# Side-chain replacements in a minibinder against a DUF3786 protein

The target was a DUF3786 domain-containing protein from unclassified Lachnospiraceae: MKETEYADRTILALRAKYQEKKLEYMPLGEEIPIGTNSIPLYRAVLFDGKCSIMLPETMTDMDKRECAIKYRDNKRPQIIKTDSFYDADMTFCLIPLPAEPTQNISIQLEKMRDDMKRVWKQNVFYDMGVVAAGETTVAWTDCKAFCLGGELYNLIFMFPLGNQAVLGNFHCSFPQYDIWKPAVVRLLSTIQTGGGEYERNTD

The starting design was a 77-residue minibinder: MLTDEEKEKIKEEYLDKLDELSERLEETDDEEEMEKLKEEMLDIMSEFVDIQNKYFFPPPPMRPLLPYLAIIFLKER

Predicted starting complex, target first:
Amino acid sequence: MKETEYADRTILALRAKYQEKKLEYMPLGEEIPIGTNSIPLYRAVLFDGKCSIMLPETMTDMDKRECAIKYRDNKRPQIIKTDSFYDADMTFCLIPLPAEPTQNISIQLEKMRDDMKRVWKQNVFYDMGVVAAGETTVAWTDCKAFCLGGELYNLIFMFPLGNQAVLGNFHCSFPQYDIWKPAVVRLLSTIQTGGGEYERNTD
Amino acid sequence: MLTDEEKEKIKEEYLDKLDELSERLEETDDEEEMEKLKEEMLDIMSEFVDIQNKYFFPPPPMRPLLPYLAIIFLKER
């Protein structure tokens, strides 16, 4: 048996919980706190204007050479943002959404989480949650990976986009968990869908 | 224990197998074959992660395998 099944009582988890409560009700202005820094935000336009999200200015498109090292050409996320200062990544894939009208995004992500638990048996899966982004619901789940040489934090998220869905992943080193999780969850609330089409039809 | 070259060879072998299975999964309409392919892909991914946890440095990220998981998930529908 592992020494602990969950890391809920670690100092990092407690710090993340405190920051999550602080950010939950904070109006998001031109900047976001990440650790001791306050980072200016920009609105990243995704998938030819079909959706957008606010991101820290330090998080920009990963260059093609780094992409080729980290991903196979035929299995690469369509959008890869990287923060080289913090060594943190966020990716976005556009995937088909099942046609059934009764499925919600949280149930879909929960099914994927079950498969993830089977593949990454050593990971500690912490939470599942939802974030309201206007009329859109963003589901998310996170985990800690235990590996030789270090620990990693992943936050996977999903939201509907028309007849499709966006599958996203955030990744950083686990010591940065307490500064990044609250920020990422808050940034998910800034997701806008359909705004590009609306704005383009201003005849 | 493993050289960088040995690690890369193992990674390519597993990812090549996953690419083969995922292409077959995307092409088939046979529900029995779909379930067999999904189970095989999950087993291969789990085996690869076990090897990575035992022999690879630095820690492997989840992101290279997430596209394969997305393909499995979509074919369940």

The site on the target combined a hydrophobic helical surface (Met112, Met116, Val119 and the adjoining Trp120) with strands carrying Thr91, Ile95 and Asn169. A loop from Tyr71 to Lys75 and another around Leu148 bordered it. The binder met this site with three helices and the proline-rich loop preceding the third. All structures and binding outcomes were computed rather than measured.

## Leucine 69 to alanine

Introducing leucine 69 to alanine lowered predicted affinity relative to the starting design, which remained the current lead. In the binder's third helix, Leu69 had rested against target Trp120, whereas alanine only grazed target Met112 and Met116. The pose shifted, and the first helix lost contacts with target Arg72, suggesting that leucine's reach helped seat the binder.

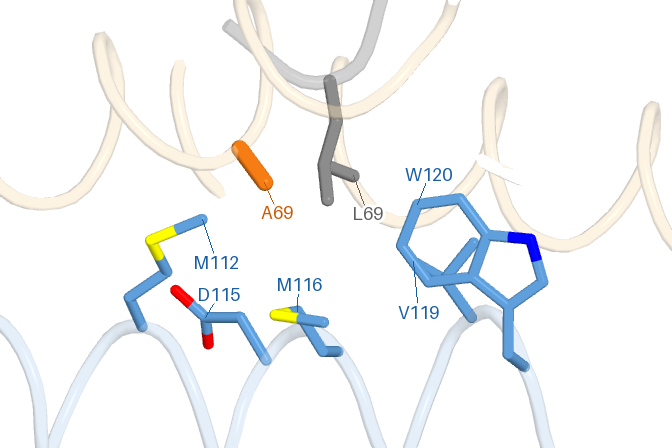
Leucine 69 to alanine, with the old side chain gray, the new one orange, and target residues including Met112, Met116 and Trp120 blue. Dashes in these pictures mark polar contacts in a single prediction; the discussion ignores those that don't recur across predictions.

## Serine 22 to tyrosine

With serine 22 to tyrosine introduced, modelled affinity fell. This first-helix serine had brushed target Lys75, but tyrosine found no consistent partner. Neighbouring binder residues lost polar contacts with target Arg72 and Asn74, so the ring may have unsettled this edge of the interface.

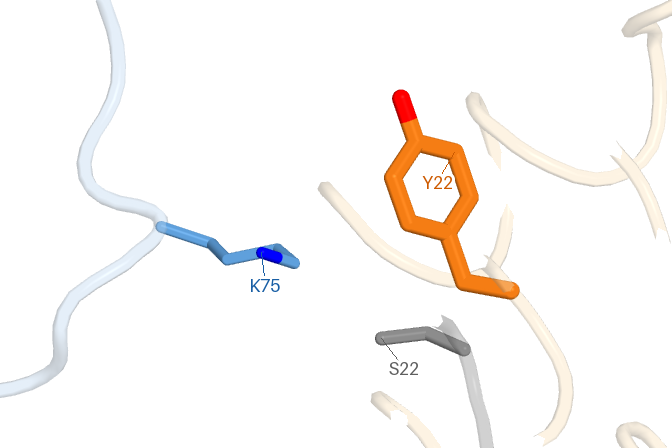
Serine 22 to tyrosine beside target Lys75.

## Valine 49 to tryptophan

For the valine 49 to tryptophan candidate, binding was expected to be far weaker than the current lead's. The new second-helix side chain kept valine's contact with target Trp120 and reached Ala145, but binder Met62 parted from target Met116. The bulky indole perhaps disturbed the packing nearby.

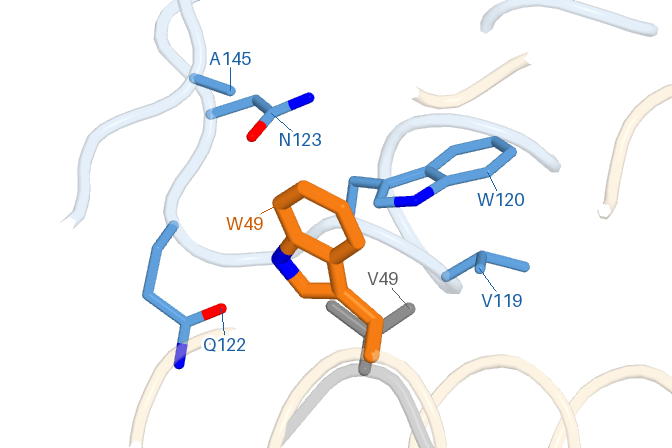
Valine 49 to tryptophan near target Val119, Trp120 and Ala145.

## Leucine 65 to tyrosine

Changing leucine 65 to tyrosine lowered computed affinity. Both side chains lay against target Trp120 from the third helix, but in the candidate, binder Arg63 lost its polar bonds to target Tyr71, Asp89 and His171. An aromatic ring apparently fitted here less comfortably than leucine.

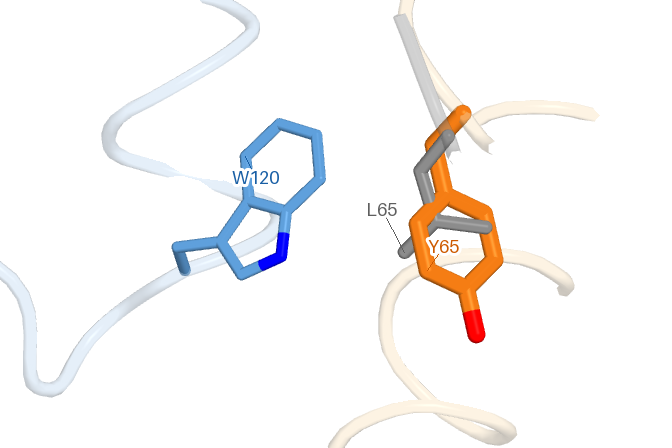
Leucine 65 to tyrosine beside target Trp120.

## Valine 49 to tyrosine

With valine 49 changed to tyrosine, predicted affinity fell. Tyrosine touched the target from Val119 through Gln122 and hydrogen-bonded to the latter's backbone, while binder Arg63 lost its original polar bonds. Together with the tryptophan result, this suggested that a compact residue suited position 49, even though larger ones touched more of the target.

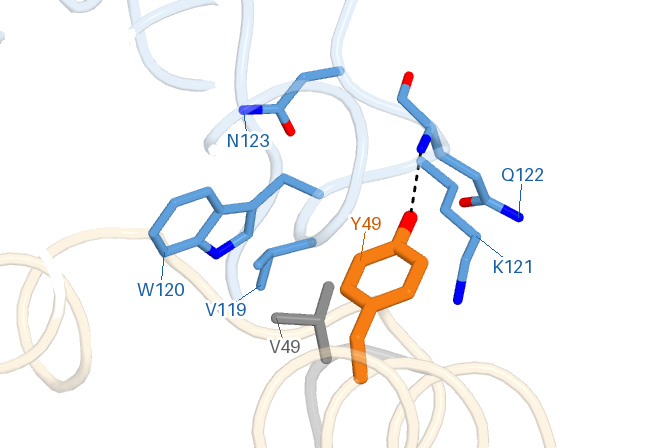
Valine 49 to tyrosine alongside target Val119 through Asn123.

## Methionine 45 to phenylalanine

The methionine 45 to phenylalanine candidate was expected to bind far more weakly than the current lead. This second-helix position still met target Val119, while binder Met62 lost target Met116 and other contacts formed. A rigid ring may have adapted less well than flexible methionine, although the contacts did not explain so large a decline.

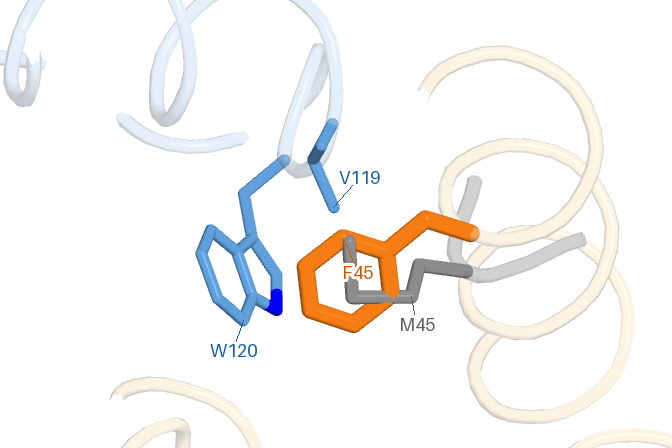
Methionine 45 to phenylalanine near target Val119 and Trp120.

## Methionine 62 to aspartate

Introducing methionine 62 to aspartate reduced modelled affinity. From the binder's loop, methionine had nestled among target Met116, Trp120, Cys143 and Asn154. Aspartate made no lasting contact, probably because a carboxylate is costly to bury in largely nonpolar surroundings.

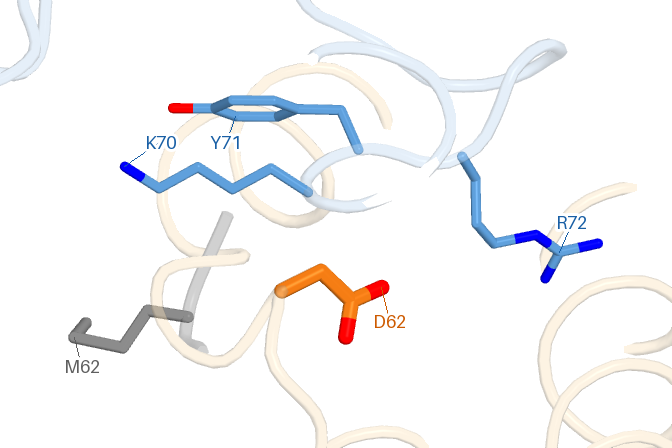
Methionine 62 to aspartate, with the old binder overlaid on the new pose and target Lys70, Tyr71 and Arg72 shown.

## Leucine 65 to tryptophan

With leucine 65 to tryptophan introduced, computed affinity fell sharply. Contact with target Trp120 persisted, but binder Leu15, Asp16 and Asp19 lost their bonds to target Arg72. Tryptophan fared worse than tyrosine had, consistent with limited room at this position.

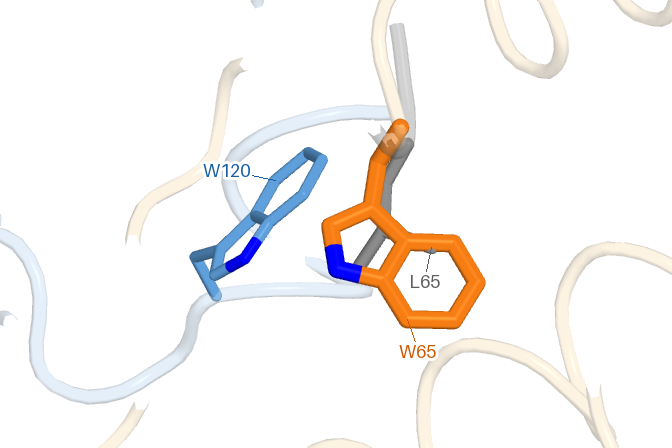
Leucine 65 to tryptophan beside target Trp120.

## Arginine 63 to aspartate

For the arginine 63 to aspartate candidate, predicted binding was far stronger, and it became the current lead. At the start of the third helix, arginine had formed a salt bridge with target Asp89 and hydrogen bonds with Tyr71 and His171, but sat near the target's positively charged Lys70. Aspartate lay against target Tyr71 and hydrogen-bonded to Thr91, Asn169 and His171. Relief of repulsion and the fit of a short hydrogen-bond acceptor plausibly outweighed the lost salt bridge.

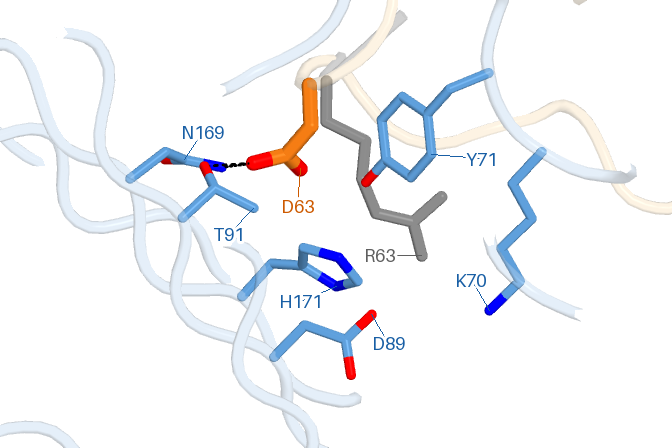
Arginine 63 to aspartate among target Lys70, Tyr71, Asp89, Thr91, Asn169 and His171.

## Isoleucine 71 to tyrosine

Introducing isoleucine 71 to tyrosine into the current lead, now carrying Asp63, lowered predicted affinity. The third-helix isoleucine had leaned on target Lys75, which tyrosine only skimmed. The branched aliphatic side chain probably matched the lysine's hydrocarbon stem better.

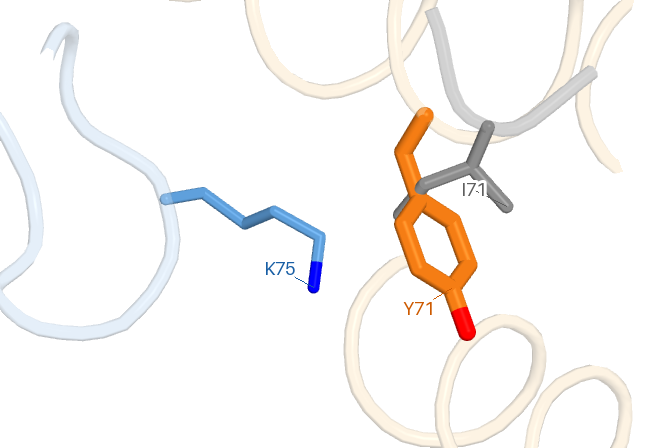
Isoleucine 71 to tyrosine beside target Lys75.

## Tyrosine 68 to serine

With tyrosine 68 changed to serine, modelled affinity dropped steeply. This third-helix ring had also lain against target Lys75, and serine kept no stable contact. New packing by binder Leu15 and Met62 did not compensate, implying that the position needed a side chain long enough to reach the target loop.

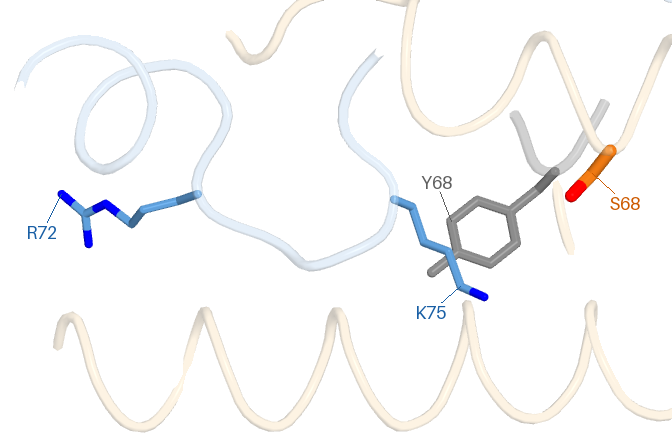
Tyrosine 68 to serine near target Arg72 and Lys75.

## Phenylalanine 57 to isoleucine

The phenylalanine 57 to isoleucine candidate was expected to bind more weakly than the current lead. The replacement removed this loop residue's contact with target Leu148, and although binder Phe56 took it up, binder Pro59 and Asp63 lost target Cys147 and Thr91, respectively. The shorter, branched side chain may have altered how the loop sat.

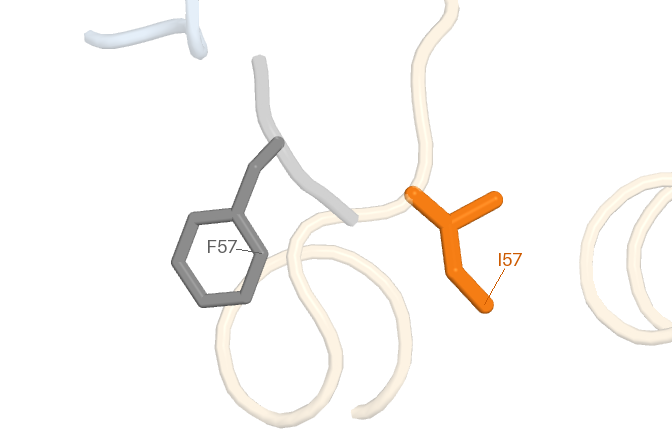
Phenylalanine 57 to isoleucine, with the old binder overlaid on the new pose and no target residue close enough to draw.

## Phenylalanine 73 to alanine

Introducing phenylalanine 73 to alanine raised computed affinity, and the replacement was carried forward with Asp63. Late in the third helix, phenylalanine had contacted target Ile95, Gln108 and Met112, of which alanine kept only Met112. The pose shifted, bringing binder Leu15, Val49 and Pro58 against target Lys75, Val119 and Leu148, respectively, at the expense of contacts with target Arg72 and Asn74. Removing the ring may have let the whole binder settle more favourably.

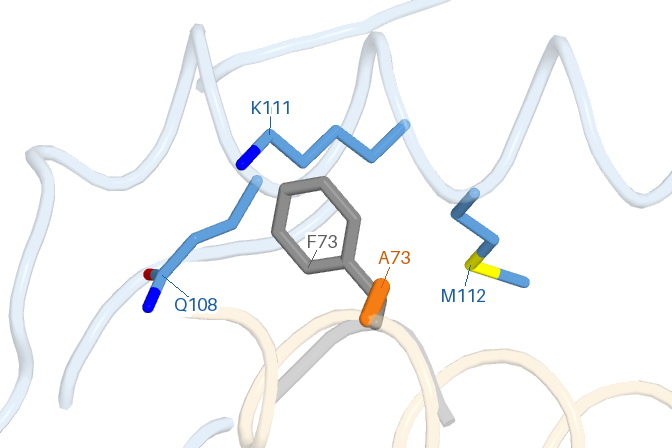
Phenylalanine 73 to alanine, with the old binder overlaid on the new pose near target Gln108, Lys111 and Met112.

## Aspartate 63 to glycine

With aspartate 63 to glycine introduced, predicted affinity fell. In the current lead, aspartate touched target Tyr71 and Pro77 and hydrogen-bonded to Thr91 and Asn169, whereas glycine scarcely reached Asn169. Aspartate therefore seemed to contribute through its own interactions, beyond simply removing arginine's charge.

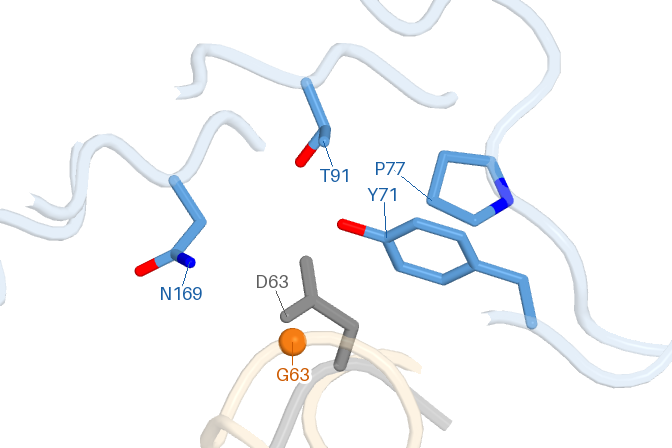
Aspartate 63 to glycine among target Tyr71, Pro77, Thr91 and Asn169.

## Lysine 11 to serine

For the lysine 11 to serine candidate, expected binding was on par with the current lead's, and the replacement was not retained. This first-helix lysine had only glanced against target Arg72 and Asp73, and serine stayed in faint contact with the latter, as befitted a peripheral position.

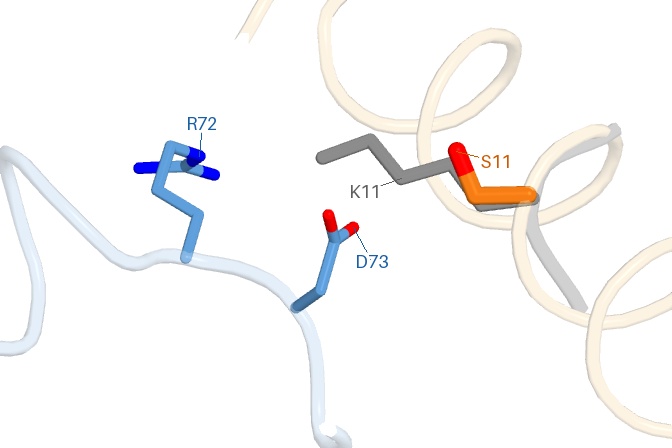
Lysine 11 to serine near target Arg72 and Asp73.

## The design carrying Asp63 and Ala73

The best design combined arginine 63 to aspartate with phenylalanine 73 to alanine: MLTDEEKEKIKEEYLDKLDELSERLEETDDEEEMEKLKEEMLDIMSEFVDIQNKYFFPPPPMDPLLPYLAIIALKER

Its interface was modelled with confidence, and its predicted binding was far stronger than the starting design's.

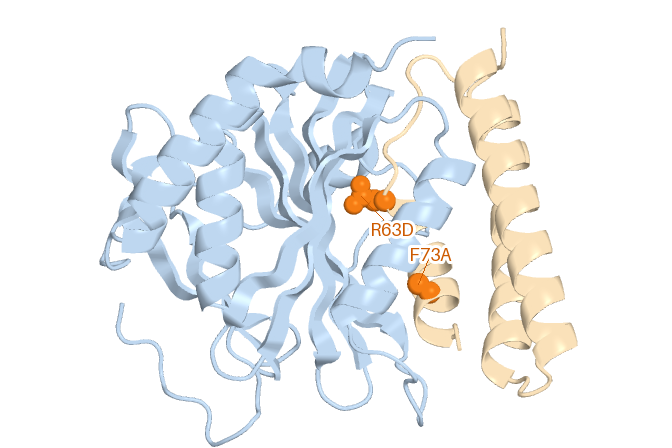
The final complex, with the target pale blue, the binder pale orange, and the side chains that differ from the start as orange spheres.

The predictions favoured a binder that covered the target surface around Val119 and Trp120 with nonaromatic, hydrophobic side chains: Met45, Val49, Met62, Leu65 and Leu69. They also favoured a short hydrogen-bond acceptor at binder position 63, facing target Thr91 and Asn169, and a small residue at 73. At the edges, they preferred binder Tyr68 and Ile71 near target Lys75, and Phe57 in the binder's loop. Binder Glu39 and Asp43 kept salt bridges to target Arg118, although their contribution was not tested.

The changes to avoid, by these predictions, were aromatic replacements at binder positions 22, 45, 49, 65 and 71, truncation at 68 or 69, a carboxylate at 62, and arginine or glycine at 63. How a side chain let the rest of the binder sit appeared to matter more than how much of the target it touched.